The binder covers a patch of large ribosomal subunit protein bL9 where a helical stretch presents two tyrosines and some exposed backbone, bordered by loops with both hydrophobic and charged side chains. The binder itself is a helical miniprotein of 92 residues. Every structure and outcome described here is computed, and none is measured.

The target sequence is: MEVILKKSVETLGDEGDILTVANGYARNYLIPMQLAVRATEKNRRMLEHERQLLAAQGEKARVRAEELASRIAEVTCTIQRRAGENDRLFGSITSMDIAEALASQDIEVDRRNIELDEPIRELGVFTVPIRFHADVAADIQIVVVREESS

The starting binder is: SEEERALAAEAEDLRQNFLQGFALYKALKRKLAKETSSDERAEIKRLMKGGAKFITAAKKEFVGYLGENGFDMKPAIPITKLYIEFLKDANQ

The predicted pose of the binder on its target:
Amino acid sequence: MEVILKKSVETLGDEGDILTVANGYARNYLIPMQLAVRATEKNRRMLEHERQLLAAQGEKARVRAEELASRIAEVTCTIQRRAGENDRLFGSITSMDIAEALASQDIEVDRRNIELDEPIRELGVFTVPIRFHADVAADIQIVVVREESS
Amino acid sequence: SEEERALAAEAEDLRQNFLQGFALYKALKRKLAKETSSDERAEIKRLMKGGAKFITAAKKEFVGYLGENGFDMKPAIPITKLYIEFLKDANQ
Repeated sequence: MEVILKKSVETLGDEGDILTVANGYARNYLIPMQLAVRATEKNRRMLEHERQLLAAQGEKARVRAEELASRIAEVTCTIQRRAGENDRLFGSITSMDIAEALASQDIEVDRRNIELDEPIRELGVFTVPIRFHADVAADIQIVVVREESS
Repeated sequence: SEEERALAAEAEDLRQNFLQGFALYKALKRKLAKETSSDERAEIKRLMKGGAKFITAAKKEFVGYLGENGFDMKPAIPITKLYIEFLKDANQ
């Protein structure tokens, strides 16, 4: 039986591929589990149309993500904190703090997309990746300076 | 004969049902071991659960068909070995 894959499957192929498979495998597993549809011209056209719609929606999301990434590339985020004599912070700077600093500059970022391996505990300059989309990320420069009279 | 060819083609189709189901199940298990997304893990588990049910039915159907139609049972040996491997992996 010929089927069209609805999604990429490592052992079978990529989304949209037409495969010949065992009849029971198609009828009793691939099709019921929504991994494939029968290879008819109607189904081929329907899947192509769905792919085009999803690609257009994904491209719109990607364009918005690239816009945000471009804005981040133009921004240096300066955070003032109290620190000891060894340039160690009395506390730390978390992804939440970075998100709040960006929000004050009208840049809305989900803190979960700020890829901070561990909280910042020192004065200095730090480069932190922010992921806006699967294929879109930017590095933000975080400058941690001593709060005066601390 | 055409009748004998039809019976042999059905036996091969039934054998392929098992082999193709088993191959995908193994691939899904490897993918699950690497996947960290909660939603993707749930989808892989759904596919593996359906796959386990299909593999069990496919093995029974193939072996039963060979016996019912008087075929040589030799081709059932490697399928049974793979099914035992599947049972160990699935812990059914």

From the binder's first helix, D13, N17 and Q20 hydrogen-bond to the target backbone between A22 and Y25. The second helix lies across the target's Y29 and M33. Each mutant is built from, and compared with, the working design, meaning the best one so far.

What happens with F54V, which puts valine in place of a second-helix phenylalanine resting against the target's G24, Y25, N28 and Y29? Predicted affinity falls sharply. Valine reaches only Y29, and the binder's N17 loses its hydrogen bond to G24 while gaining contact with Y25. The small side chain probably cannot cover the surface that the ring spans.

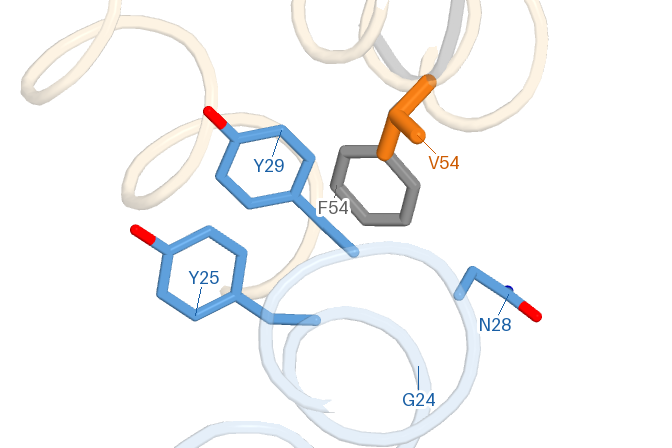
F54V is shown with the old side chain in gray, the new one in orange, and target residues G24, Y25, N28 and Y29 in blue. Dashes in these pictures mark polar contacts in a single prediction; the description keeps to bonds found in a majority of the models.

How does L24H fare, given that this first-helix leucine touches the target's V9 and Y29? The calculation favors it, and it becomes the working design. Histidine keeps both contacts and adds a hydrogen bond to Y29, while the target's E10 gains contact with the binder's A27 and a salt bridge to its R30. A ring that can both pack and hydrogen-bond plausibly suits a tyrosine neighbor.

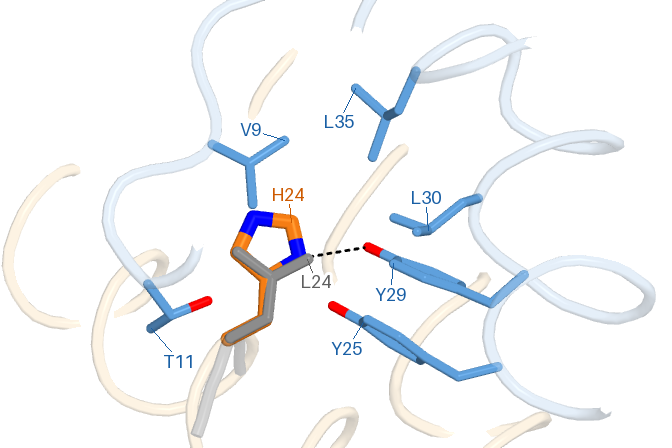
L24H is shown among target residues V9, T11, Y25, Y29, L30 and L35.

What about A8E/G50P, changing a first-helix alanine with no stable target contact and a second-helix glycine that grazes the target's Y29 and M33? The mutant scores level with the working design and is not kept. Proline settles against M33, and the binder's H24 switches its hydrogen bond from the target's Y29 to Y25. The new glutamate finds no lasting partner.

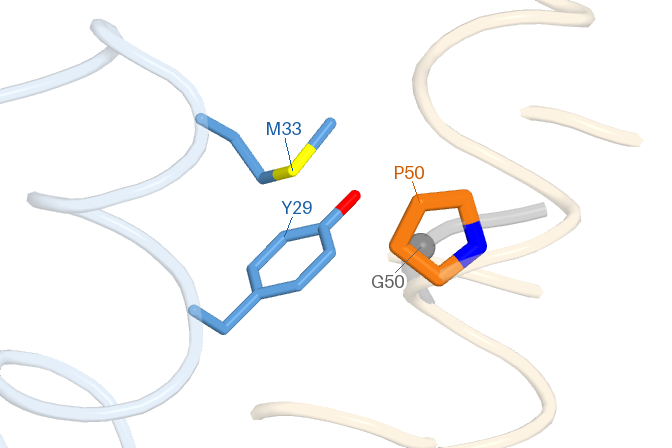
G50P is shown beside the target's Y29 and M33.

The binder's D13 touches the target's N23 and hydrogen-bonds to its backbone, while E43 forms a salt bridge with the target's K7, so what does D13S/E43I do? It scores below the working design. Serine only brushes the target's A22 and N23, isoleucine makes no steady contact, and the binder's R46 loses its hydrogen bond to the target's M33 backbone. Lost polar contacts are the likely cost, though neither substitution can be singled out.

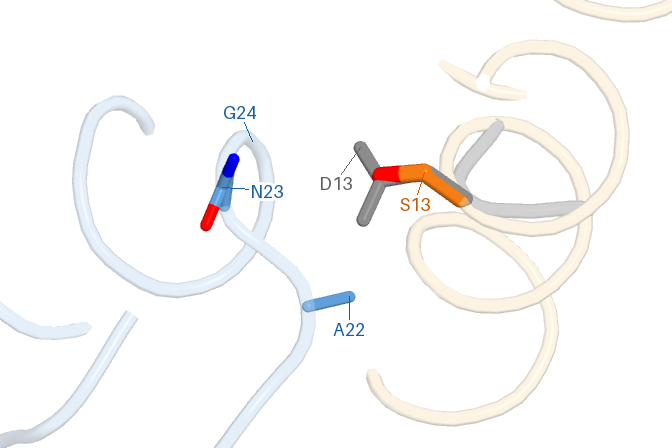
D13S appears with the target's A22, N23 and G24.

Does P78E matter, at a third-helix position with no lasting target contact? Predicted affinity is essentially unchanged, and proline stays. Glutamate does not engage the target either. The salt bridge from the binder's R30 to the target's E10 disappears, suggesting that it contributes little.

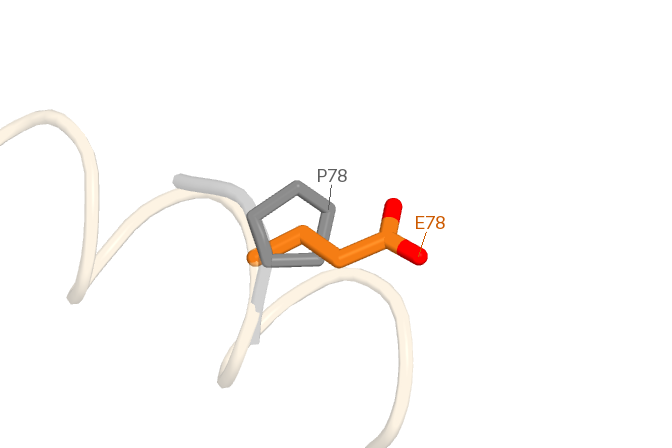
P78E is shown, with no target residue close enough to draw.

What does G50P do alone, at the glycine that skims the target's Y29 and M33? The calculation has no clear preference, so the working design stands. Proline again meets M33, and the binder's H24 again shifts its hydrogen bond to the target's Y25. That extra packing appears insufficient by itself.

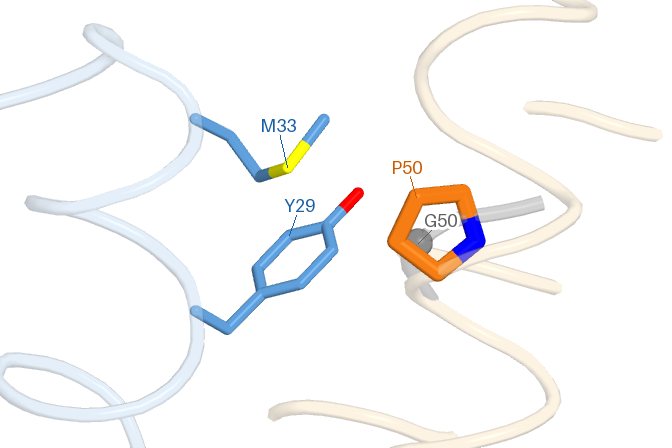
G50P is drawn with target residues Y29 and M33.

And K74S, which replaces a third-helix lysine that has no steady partner on the target? It scores about the same and is left behind. Serine also stays out of the interface, which probably explains why losing the charge makes little difference.

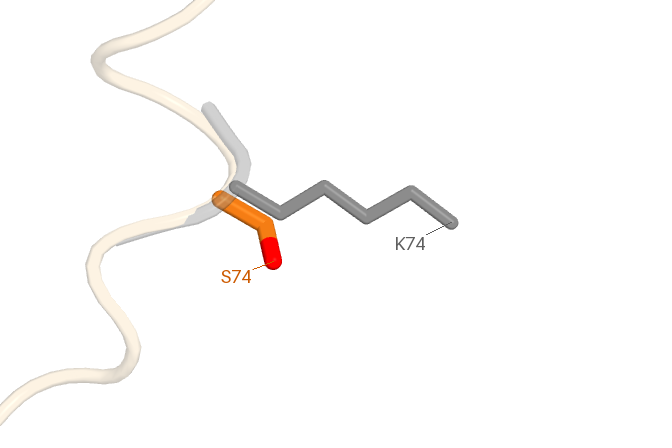
K74S is shown, with no target residue near enough to include.

Is the prediction sensitive to A57S, at a second-helix alanine without stable target contact? Predicted affinity holds steady, and alanine is retained. The added hydroxyl finds no consistent partner on the target.

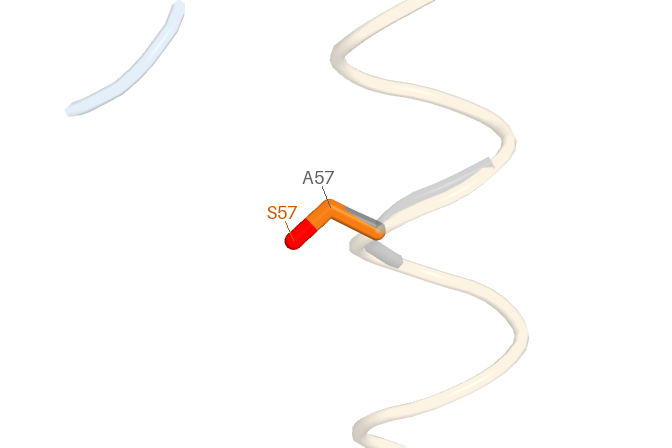
A57S appears with no target residue in drawing range.

What follows from L47N, where the second-helix leucine lies against the target's M33 and L35 and hydrogen-bonds through its backbone to Y29? This mutant is disfavored. The backbone bond survives, but both packing contacts vanish, and the binder's R46 lets go of M33. Although the binder's H24 gains a bond to the target's Y25, a polar amide seems a poor match for this hydrophobic spot.

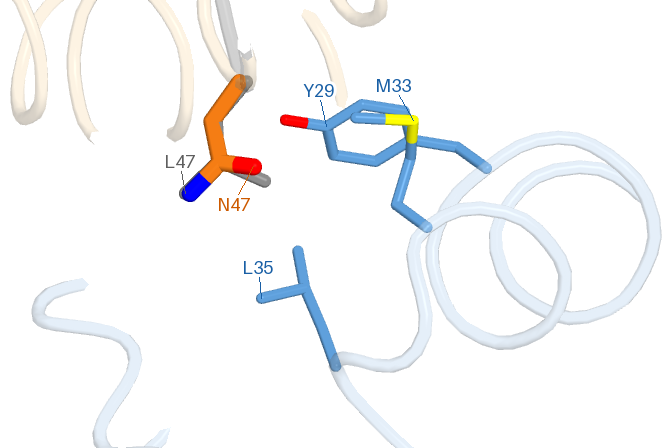
L47N is shown with the target's Y29, M33 and L35.

How does R46P/F54W do, replacing an arginine that touches and hydrogen-bonds to the target's M33 and the phenylalanine that covers its G24, Y25, N28 and Y29? It scores far below the working design. The binder cannot be placed reliably, so no new contacts can be described. Proline may disturb the second helix and tryptophan may be too bulky, but their effects cannot be separated.

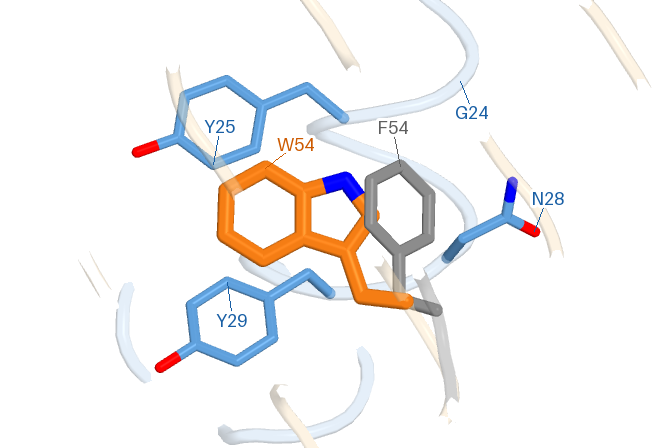
F54W is drawn with the target's G24, Y25, N28 and Y29.

What if L47D puts a negative charge where leucine meets the target's M33 and L35? Predicted affinity falls. Aspartate keeps the backbone bond to the target's Y29 and gains a salt bridge to K7, but the leucine's packing is lost, as is the hold of the binder's R46 on M33. As with asparagine, the likely cost is lost hydrophobic contact, which the charge pair apparently cannot repay.

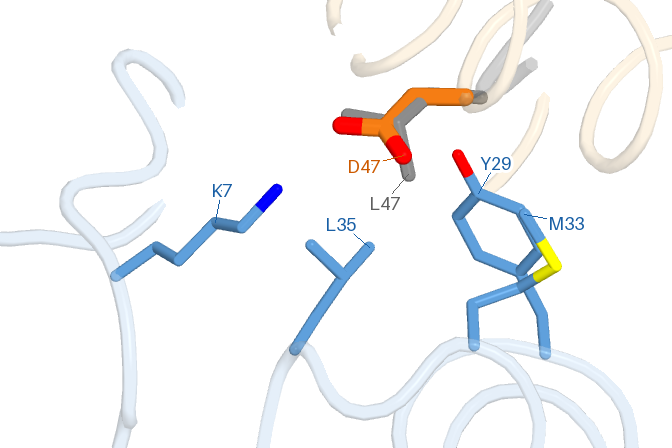
L47D appears among target residues K7, Y29, M33 and L35.

What comes of E43D, which shortens the second-helix glutamate paired with the target's K7? The result is roughly a tie, and glutamate stays. Aspartate forms the same salt bridge, so either length seems to serve.

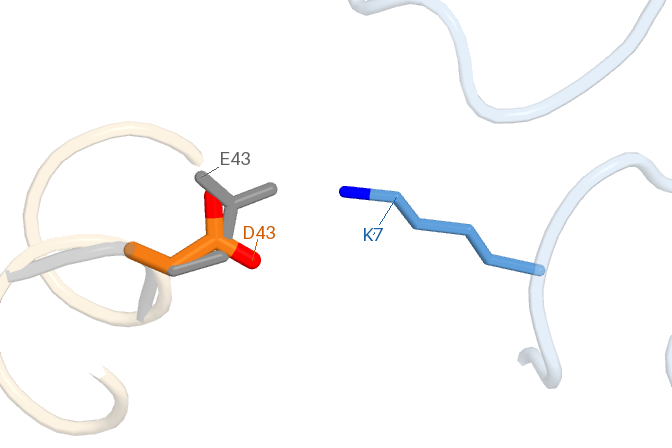
E43D is shown next to the target's K7.

How does the calculation treat D13K, a charge reversal at the first-helix aspartate bonded to the target's N23 backbone? It strongly disfavors the mutant. Lysine makes no stable target contact. Aspartate can accept a hydrogen bond from a backbone NH group, whereas the lysine side chain cannot, which probably accounts for the loss.

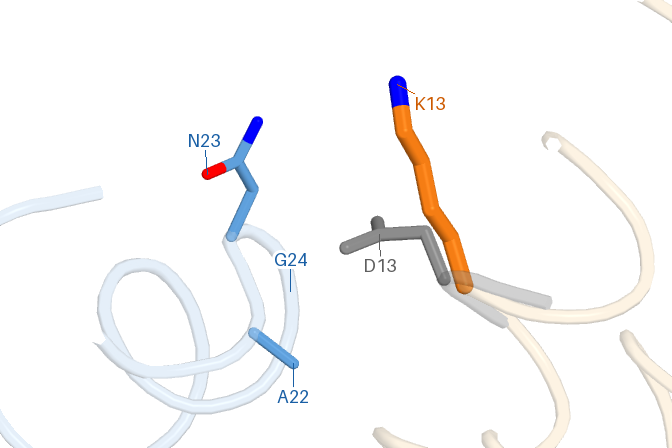
D13K is shown with target residues A22, N23 and G24.

What about N17D/F54W, altering the asparagine that hydrogen-bonds to the target's G24 and Y25 backbone and the phenylalanine that lies over those residues, N28 and Y29? Predicted affinity drops steeply. Both new side chains keep their predecessors' contacts. The binder's H24 moves its bond to the target's Y25 and the salt bridge to the target's E10 is lost, but both changes also occur in neutral mutants. The contacts do not explain this result, and neither substitution is tested alone.

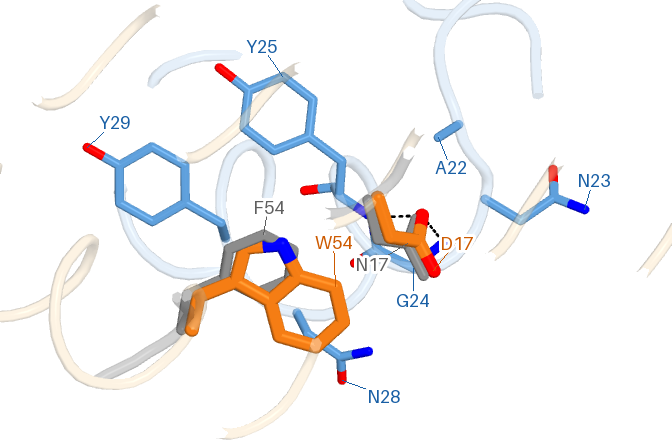
N17D/F54W is drawn with the target's A22, N23, G24, Y25, N28 and Y29.

What does G50P/G51L do to two adjacent second-helix glycines, the first grazing the target's Y29 and M33 and the second only Y29? Predicted affinity rises, and both substitutions join the working design. Proline now rests on Y29 and M33, and leucine on Y29. The binder's H24 trades its bond to Y29 for one to Y25, while its E43 and R46 lose their polar links to the target's K7 and M33. Since G50P alone is neutral, leucine probably supplies the gain by enclosing Y29 more fully, though it may need the proline beside it.

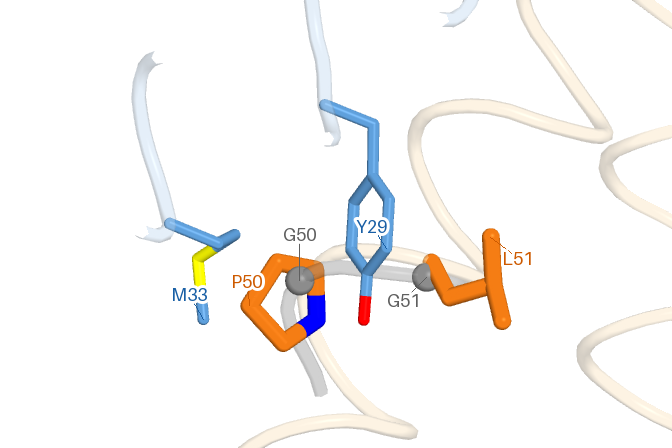
G50P/G51L is shown beside target residues Y29 and M33.

Does R30W change anything, at a first-helix arginine that now only brushes the target's E10? The mutant scores on a par with the working design and is not adopted. Tryptophan finds no steady contact, and the binder's A27 parts from E10. This edge of the interface appears to count for little.

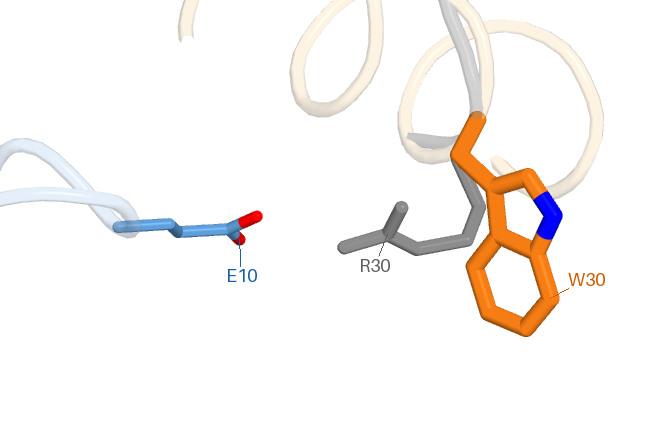
R30W appears with the target's E10.

And D13R, which puts arginine in place of the aspartate still hydrogen-bonded to the target's N23 backbone? It scores below the working design. Arginine makes only glancing contact with N23, and the hydrogen bond is gone. Like lysine, it is long, positive and a hydrogen-bond donor, where the site seems to call for an acceptor.

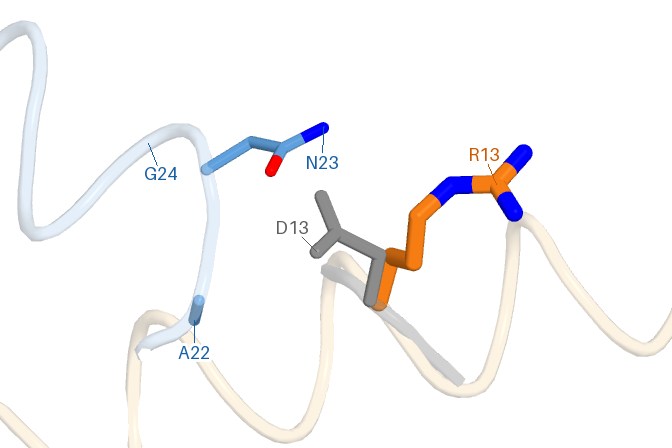
D13R is drawn with the target's A22, N23 and G24.

The best design overall carries L24H/G50P/G51L. It scores far above the starting binder, and its interface is predicted with confidence.

Its sequence is: SEEERALAAEAEDLRQNFLQGFAHYKALKRKLAKETSSDERAEIKRLMKPLAKFITAAKKEFVGYLGENGFDMKPAIPITKLYIEFLKDANQ

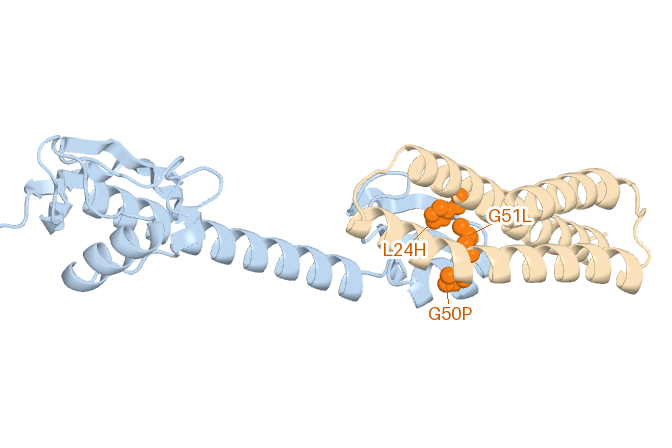
The whole final complex is shown with the target in pale blue, the binder in pale orange, and side chains that differ from the start as orange spheres.

The predictions favor a binder that combines hydrogen bonds to the target's exposed backbone with close packing around its tyrosines. On the first helix, D13, N17 and Q20 bond to the target backbone from A22 to Y25. Aspartate is preferred at binder position 13, and histidine is preferred to leucine at position 24, where it can both pack and hydrogen-bond to a tyrosine. On the second helix, the favored arrangement has phenylalanine at 54 across the target's G24, Y25, N28 and Y29, a hydrophobic leucine at 47 against its L35, and proline and leucine at 50 and 51 closing around its Y29.

The calculations argue against a positive charge at binder position 13, a small polar or acidic side chain at 47, and shrinking 54 to valine. Tryptophan at 54, proline at 46 and aspartate at 17 deserve caution, although each appears only in strongly disfavored double mutants. The salt bridges to the target's K7 and E10 look dispensable, and the substitutions tried away from the interface leave predicted affinity about where it is.